# Designing a nanobody against NOP2/Sun RNA methyltransferase 5

The target is NOP2/Sun RNA methyltransferase 5 from Boreoeutheria.

Target sequence: MALYAAAAAVLAGVESRQGSIKGLVYASSFQNVKQLYALVCETQRYSAVLDSVIASAGLLRAEKQLRPHLAKVLVYELLLGRGFRGGGGRWKPSSCW

Starting nanobody, numbered sequentially like the target: QVQLVESGGGLVQAGGSLRLSCVVSGSISSIYKMGWYRQAPGKQRELVAAIISDGDTYYVDSVKGRFTISKDNAKKTVYLQMNSLKPEDTADYFCNLNIDGYYPRTVWGQGTQVTVSS

Predicted structure:
């Protein structure tokens, strides 16, 4: 949960123009900087697909306390990070780092 | 108990150079990120430079090409070499560590003042 909360905070900060992805990741207290950076980048890479899935499932209507950025990170991990990438890996930081 | 002591600040003319040092004392399990933050009067503290355990670095855009972060693991010291200093670099500079282990934690130094005059 700390990883996903940190990733959501970075995405929110980018949307609010508080800094770049890299700057906000390096300013985060989450210890695995490369893991956090990869997750944020992968979530942004698939952002349009994730927004579409969230909207189609009505997730934010069904769970009103779920913040939009956290929902995006969690749906990424559910659909792309754990079960759809194969093998023992949860995700691969192929596009950002 | 981990403690940080910054040194190397002072008054310098624009275009000059300073080297900040941050000495880590005490027993630590592992450090995964070391950084320099700065805070000018009335402003929020901002990350200036960071280095992680594998040697990858980050610099805020306003200091790229002028500042260099480095570490000496044997001396438990992190450095910030500050070249081509500008008046807008005037701030309190703080060393910061992120430590992994049984009790993950963030440790801050007390700060060292850098003043750049025109």
């Amino acid at each position: 949960m700390a990883l996903y909360a940190a990733a959501a905070a970075v995405l929110a900060g980018v949307e609010s123009r508080q800094g770049s992805i890299k700057g906000l990741v390096y300013a985060s207290s989450f210890q695995n900087v490369k893991q956090l950076y990869a997750l944020v980048c992968e979530t942004q890479r698939y952002s349009a697909v994730l927004d579409s899935v969230i909207a189609s499932a009505g997730l934010l209507r069904a769970e009103k306390q779920l913040r939009p950025h956290l929902a995006k990170v969690l749906v990424y991990e559910l659909l792309l990070g754990r079960g759809f990438r194969g093998g023992g890996g949860r995700w691969k930081p192929s596009s950002c780092w | 108990q981990v403690q940080l002591v910054e040194s190397g600040g002072g008054l310098v003319q624009a275009g000059g150079s300073l080297r900040l040092s941050c000495v880590v004392s005490g027993s630590i399990s592992s450090i995964y990120k070391m950084g320099w933050y700065r805070q000018a009067p009335g402003k929020q503290r901002e990350l200036v430079a960071a280095i992680i355990s594998d040697g990858d670095t980050y610099y805020v855009d306003s200091v790229k090409g002028r500042f260099t972060i480095s570490k000496d693991n044997a001396k438990k010291t992190v450095y910030l070499q500050m070249n081509s200093l500008k008046p807008e670099d005037t701030a309190d500079y703080f060393c910061n560590l992120n430590i992994d282990g049984y009790y993950p934690r963030t440790v801050w130094g007390q700060g060292t003042q850098v003043t750049v005059s025109s």

All structures and effects on binding described here come from computation, not experiment.

## The aromatic side chains of CDR1 and CDR2

Variant 1 combines p.Tyr32Ser and p.Tyr58Leu. In CDR1, Tyr32 hydrogen-bonds to the backbone of target Ser29 and rests against Gln31; in CDR2, Tyr58 covers the target's helical Lys22, Gly23 and Tyr26. The result is a large predicted loss. No reliable pose emerges, and either missing ring could be responsible.

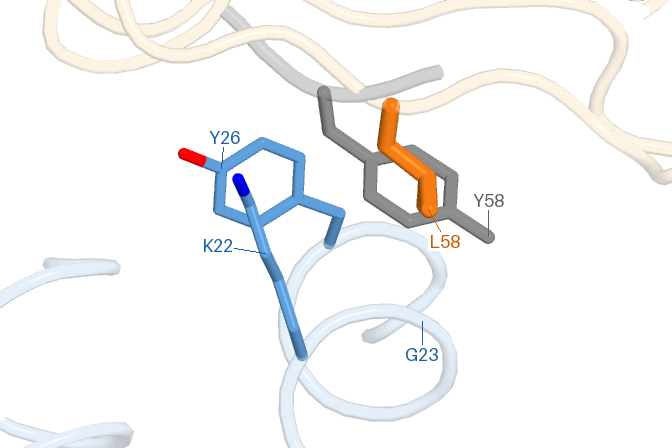
Position 58 in p.Tyr58Leu beside target Lys22, Gly23 and Tyr26, with the old side chain gray, the new one orange and target residues blue. The close-ups each come from a single predicted structure, whose polar contacts are dashed; a bond that most other predictions lack is treated as absent in the text.

Variant 2 makes p.Tyr32His, p.Ile52Leu, p.Tyr58Trp and p.Asn98Gln. Besides the two tyrosines, this replaces Ile52, which lies against target Tyr26 and Val33, and CDR3's Asn98, which grazes target Ser29. Computed binding goes down. The binder's placement is uncertain, and the four effects cannot be separated.

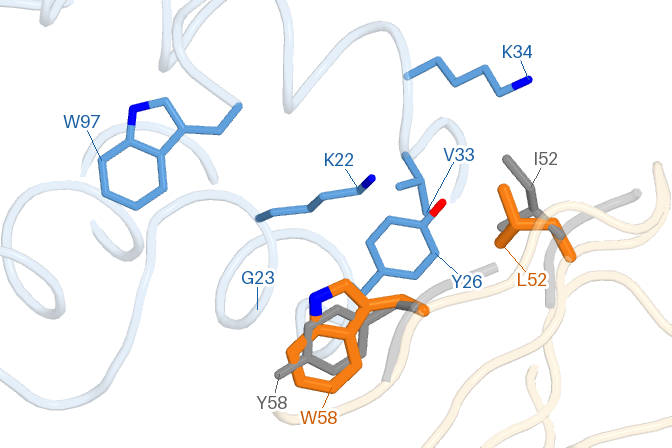
Changes p.Tyr58Trp and p.Ile52Leu near target Lys22, Gly23, Tyr26, Val33 and Lys34.

Variant 3, p.Tyr58Met, alters only the ring covering target Lys22, Gly23 and Tyr26. It comes out far behind in the prediction, without a dependable pose. Glycine leaves a flat patch on a helix, which a rigid ring probably covers better than a flexible chain does.

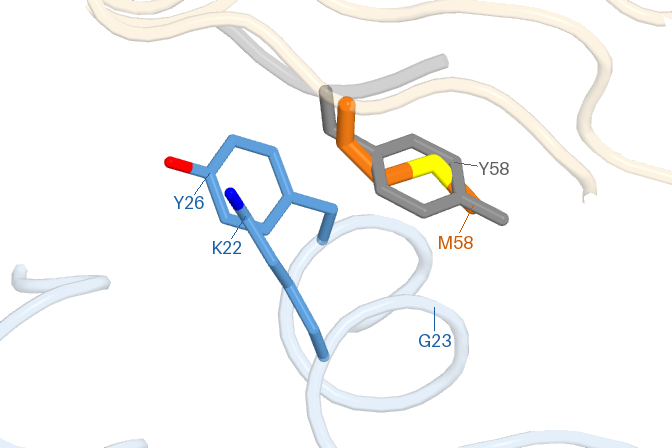
Change p.Tyr58Met facing target Lys22, Gly23 and Tyr26.

Variant 4, p.Tyr32Phe, removes the hydroxyl from the residue that contacts target Ser29 and Gln31. This is a predicted gain, and the variant becomes the parent sequence, the best so far and the basis for further changes. Phe32 loses the hydrogen bond but lies against target Phe30 as well as Gln31, suggesting that nonpolar contact is worth more here.

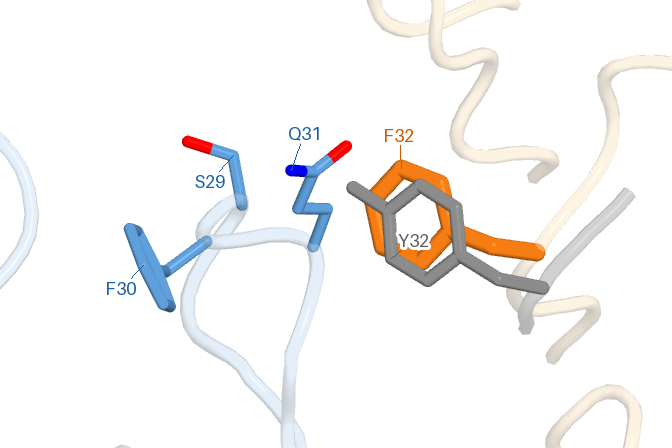
Change p.Tyr32Phe beside target Ser29, Phe30 and Gln31.

## The surface facing target Tyr26

Variant 5, p.Tyr58Val, puts a short, branched side chain in place of the ring over target Lys22, Gly23 and Tyr26. It is computed to be strongly unfavorable. The complex is poorly defined, perhaps because valine cannot span the patch.

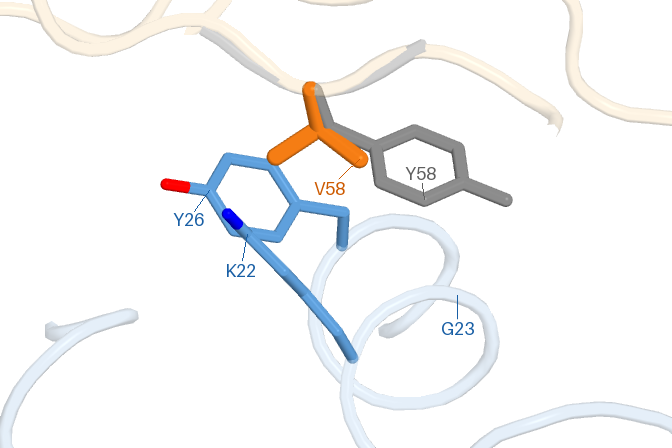
Change p.Tyr58Val, superposed on the parent pose, with target Lys22, Gly23 and Tyr26.

Variant 6, p.Ala50Val, enlarges a CDR2 residue that only brushes target Tyr26. It falls behind the parent sequence in the prediction. With no trustworthy pose to inspect, crowding by the added methyl groups is only a plausible explanation.

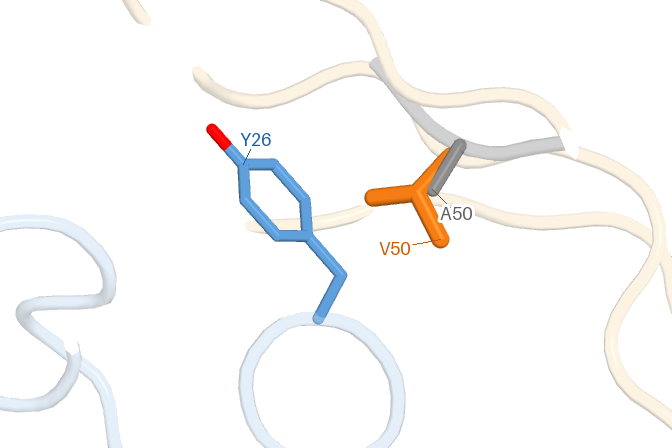
Change p.Ala50Val next to target Tyr26.

Variant 7 makes p.Tyr58Leu alone, at the contact with target Lys22, Gly23 and Tyr26. Computed binding drops sharply, and no convincing complex forms. Leucine is thus damaging even with a ring at binder position 32. Together with methionine and valine, it suggests that hydrophobicity cannot replace tyrosine's shape or hydroxyl.

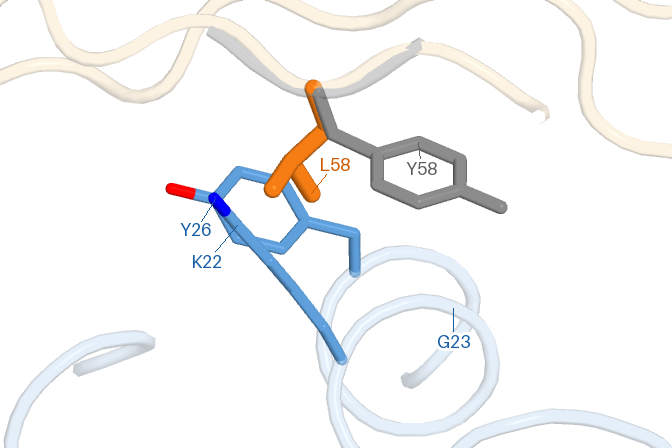
Change p.Tyr58Leu, overlaid on the parent pose, with target Lys22, Gly23 and Tyr26.

Variant 8 combines p.Lys33Asn, p.Ile52Tyr, p.Asp54Trp and p.Tyr58Asn. Binder Lys33 hydrogen-bonds to the backbone of target Tyr26 and Ser28 and leans on Tyr26, while Asp54 forms a salt bridge with target Lys34. Ile52 and Tyr58 both touch target Tyr26. A large predicted loss follows, with the pose unresolved. Losing Tyr58 might suffice, but the polar contacts are also at stake.

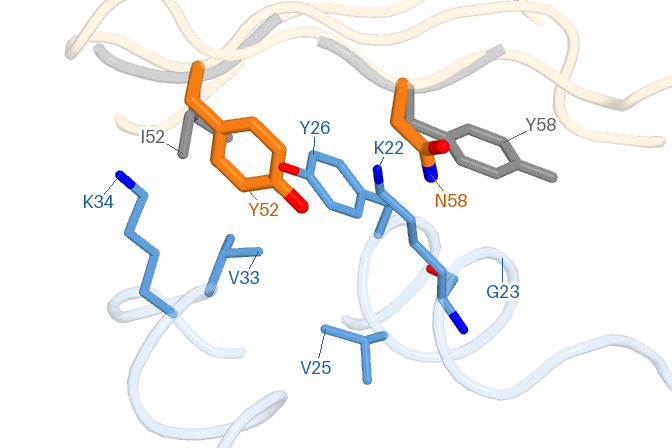
Changes p.Tyr58Asn and p.Ile52Tyr on the parent pose, near target Lys22, Gly23, Tyr26, Val33 and Lys34.

Variant 9, p.Ile52Leu, moves the branch point of a side chain touching target Tyr26 and Val33. Computed binding is essentially unchanged, and the parent sequence stays. Leu52 keeps both neighbors, so this site apparently accepts either shape.

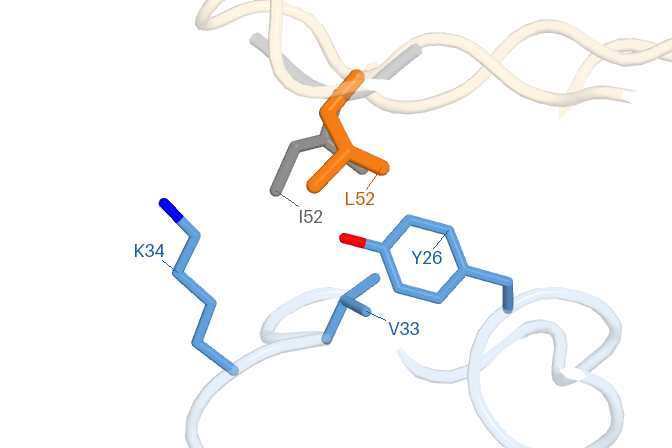
Change p.Ile52Leu among target Tyr26, Val33 and Lys34.

Variant 10 makes p.Ile52Trp, p.Tyr58Pro, p.Asp100Asn and p.Thr106Ala. Ile52 and Tyr58 meet the target around Tyr26; in CDR3, Asp100 rests on target Gln31 and Thr106 skims Ser29. The combination comes out far behind in the prediction and cannot be placed reliably. Proline removes the ring and may distort the binder's strand, although no single change is isolated.

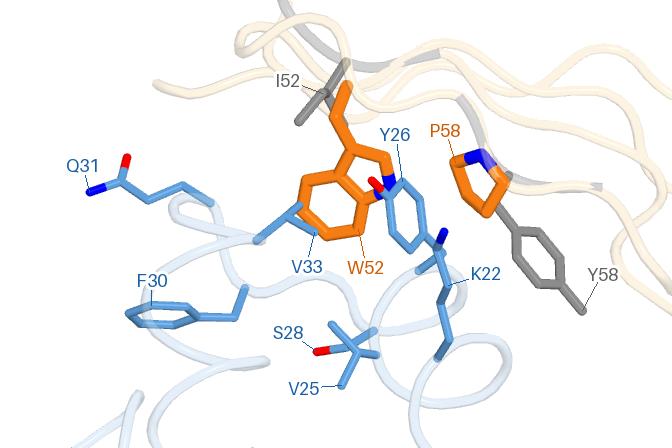
Changes p.Ile52Trp and p.Tyr58Pro on the parent pose, near target Lys22, Tyr26 and Val33.

## The target's Ser28–Asn32 loop and nearby Lys34

Variant 11 introduces p.Ile31Glu in CDR1 and p.Gly101Asp in CDR3, where neither old residue has a consistent target contact. The pair is computed to be favorable and is carried forward.

Glu31 only grazes target Gln31, and Asp101 makes no stable contact, but other residues shift. Binder Lys33 now lies against target Gln31 and Val33, and binder Tyr37 hydrogen-bonds to the backbone of target Ala27. Meanwhile, Phe32 loses its packing against target Phe30 and Gln31, and Ile52 leaves target Tyr26. The acids may complement this lysine-bearing surface or reshape the binder's loops; their direct contacts do not explain the gain.

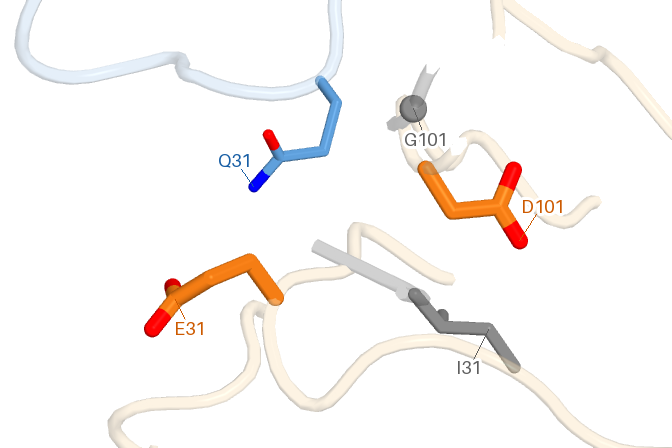
Changes p.Ile31Glu and p.Gly101Asp near target Gln31, with the earlier binder superposed on the variant's pose.

Variant 12 pairs p.Gly55Asp with p.Thr106Ser. Gly55 in CDR2 has no regular target partner, and Thr106 lightly touches target Ser29. Computed binding falls steeply, leaving the pose uncertain. Contacts offer little explanation, but glycine may permit a turn that aspartate strains.

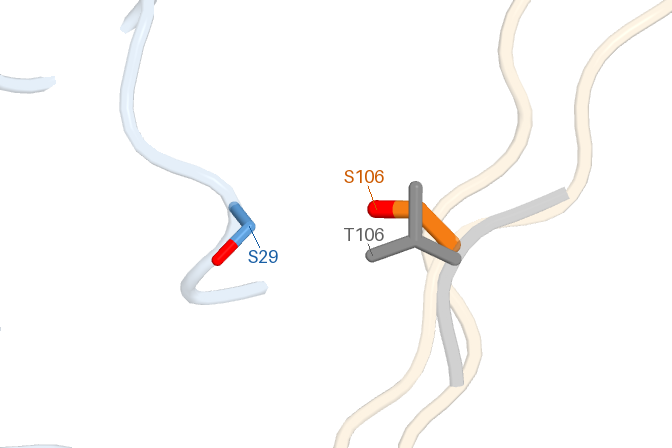
Change p.Thr106Ser, overlaid on the parent pose, beside target Ser29.

Variant 13 combines p.Lys33Arg and p.Asp56Gly. Lys33 bonds to the backbone of target Tyr26 and Ser28 and touches Gln31 and Val33; Asp56 forms a salt bridge with target Lys34. This variant is computed to be strongly unfavorable, and its docking is unresolved. Arginine may fit poorly where lysine's compact tip binds, while glycine cannot form the salt bridge. Either could account for the result.

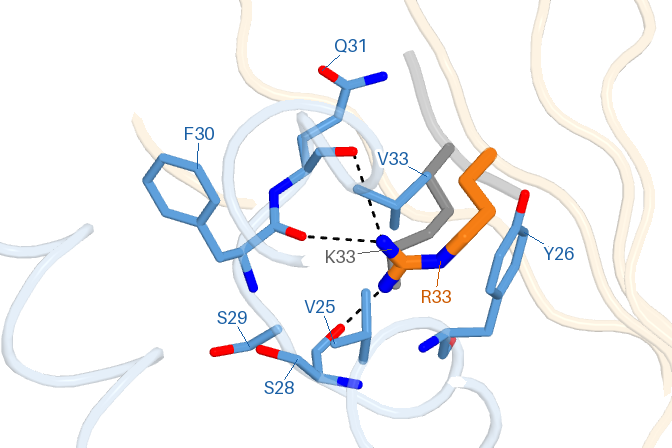
Change p.Lys33Arg among target Tyr26, Ser28, Gln31 and Val33.

Variant 14 makes p.Ile52Thr, p.Ile99Ser, p.Arg105Glu and p.Thr106Ser. Ile52 contacts target Val33. In CDR3, Ile99 and Thr106 brush target Gln31 and Ser29 respectively, while Arg105 has no lasting contact. The set comes out ahead in the prediction, and all four changes enter the parent sequence.

Thr52, Ser99 and Ser106 keep their predecessors' contacts, Glu105 just reaches target Ser29, and binder Lys33 regains its packing against target Tyr26. A more negative binder may again help, but no change can take individual credit. The tolerance of Ser106 here points toward p.Gly55Asp as the problem in variant 12.

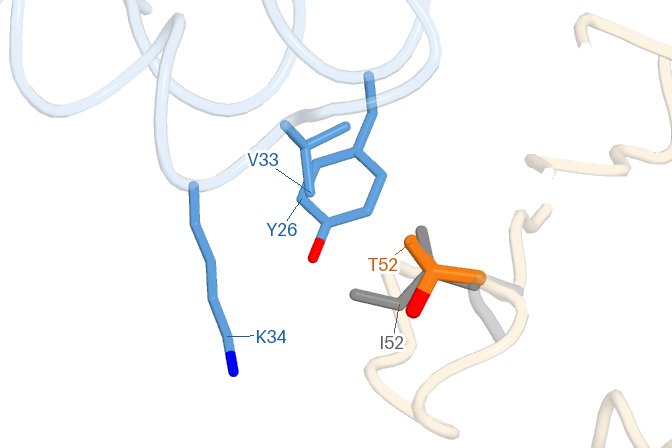
Change p.Ile52Thr beside target Tyr26, Val33 and Lys34.

Variant 15, p.Asn98Gly, removes a side chain that now hydrogen-bonds to the backbone of target Ser29 and nestles against Ser29 and Gln31. The predicted loss is large. Gly98 makes a backbone hydrogen bond to target Gln31, and binder Ser99 bonds to the backbone of target Ser29. Binder Lys33 loses its packing on target Tyr26, and the salt bridge to target Lys34 passes from Asp56 to Asp54. The new bonds apparently cannot replace asparagine's fit, and glycine may also loosen CDR3.

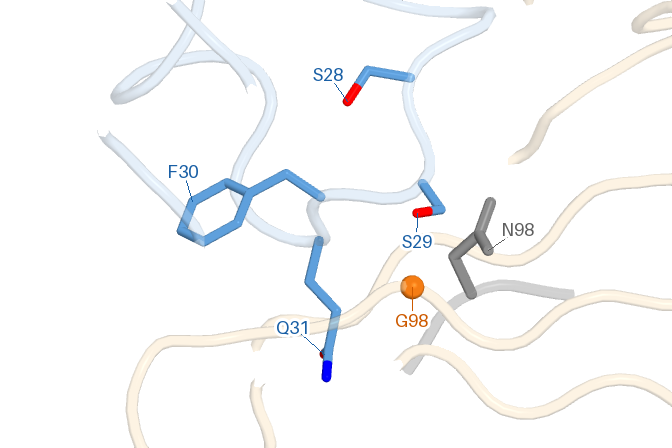
Change p.Asn98Gly against target Ser28, Ser29, Phe30 and Gln31.

Variant 16, p.Asp56Glu, lengthens the acid paired with target Lys34. The prediction is about level, so the parent sequence is kept. Glu56 lies against target Lys34 while binder Asp54 takes over the salt bridge, which probably compensates.

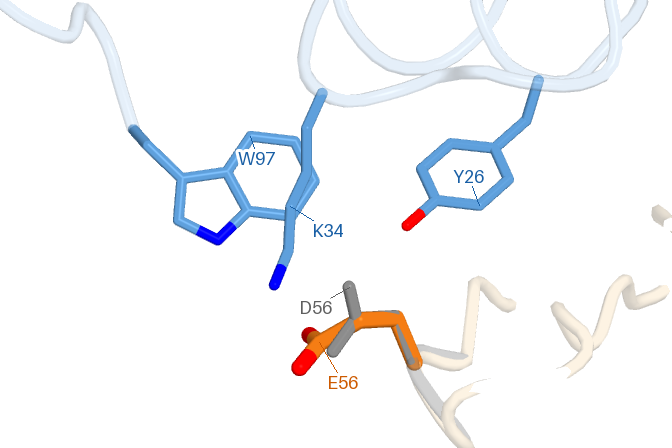
Change p.Asp56Glu near target Tyr26, Lys34 and Trp97.

## What this target wants from a binder

Variant 14 is the best design overall. It comes out far ahead of the start in the prediction, with moderate confidence in its modelled interface. It carries p.Ile31Glu, p.Tyr32Phe, p.Ile52Thr, p.Ile99Ser, p.Gly101Asp, p.Arg105Glu and p.Thr106Ser.

Final sequence: QVQLVESGGGLVQAGGSLRLSCVVSGSISSEFKMGWYRQAPGKQRELVAAITSDGDTYYVDSVKGRFTISKDNAKKTVYLQMNSLKPEDTADYFCNLNSDDYYPESVWGQGTQVTVSS

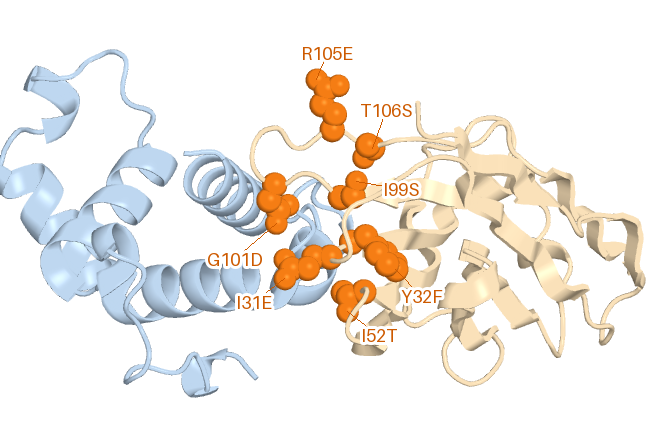
The final complex, with the target pale blue, the binder pale orange and side chains that differ from the start as orange spheres.

On the target's helical surface, the predictions favor binder Tyr58 over Lys22, Gly23 and Tyr26. Framework Leu47 and a small Ala50 complete the packing around target Tyr26. A modest side chain at binder position 52 suits target Val33, and an acid at 54 or 56 pairs with target Lys34.

Along the target's loop, they favor polar side chains that reach the backbone: binder Lys33 for Tyr26 and Ser28, and binder Asn98 for Ser29. In the final model, binder Asp101 also hydrogen-bonds to target Gln31 and Asn32, and binder Pro104 rests on target Ala2, Ser29 and Phe30. Phenylalanine is preferred to tyrosine at binder position 32, although its final contact is a backbone hydrogen bond to target Gln31.

The predictions argue most clearly against aliphatic replacements for Tyr58, valine at position 50 and glycine at position 98. Changes to Lys33 or Gly55 and removal of the acid at 56 also warrant caution, though each was tried only alongside other changes.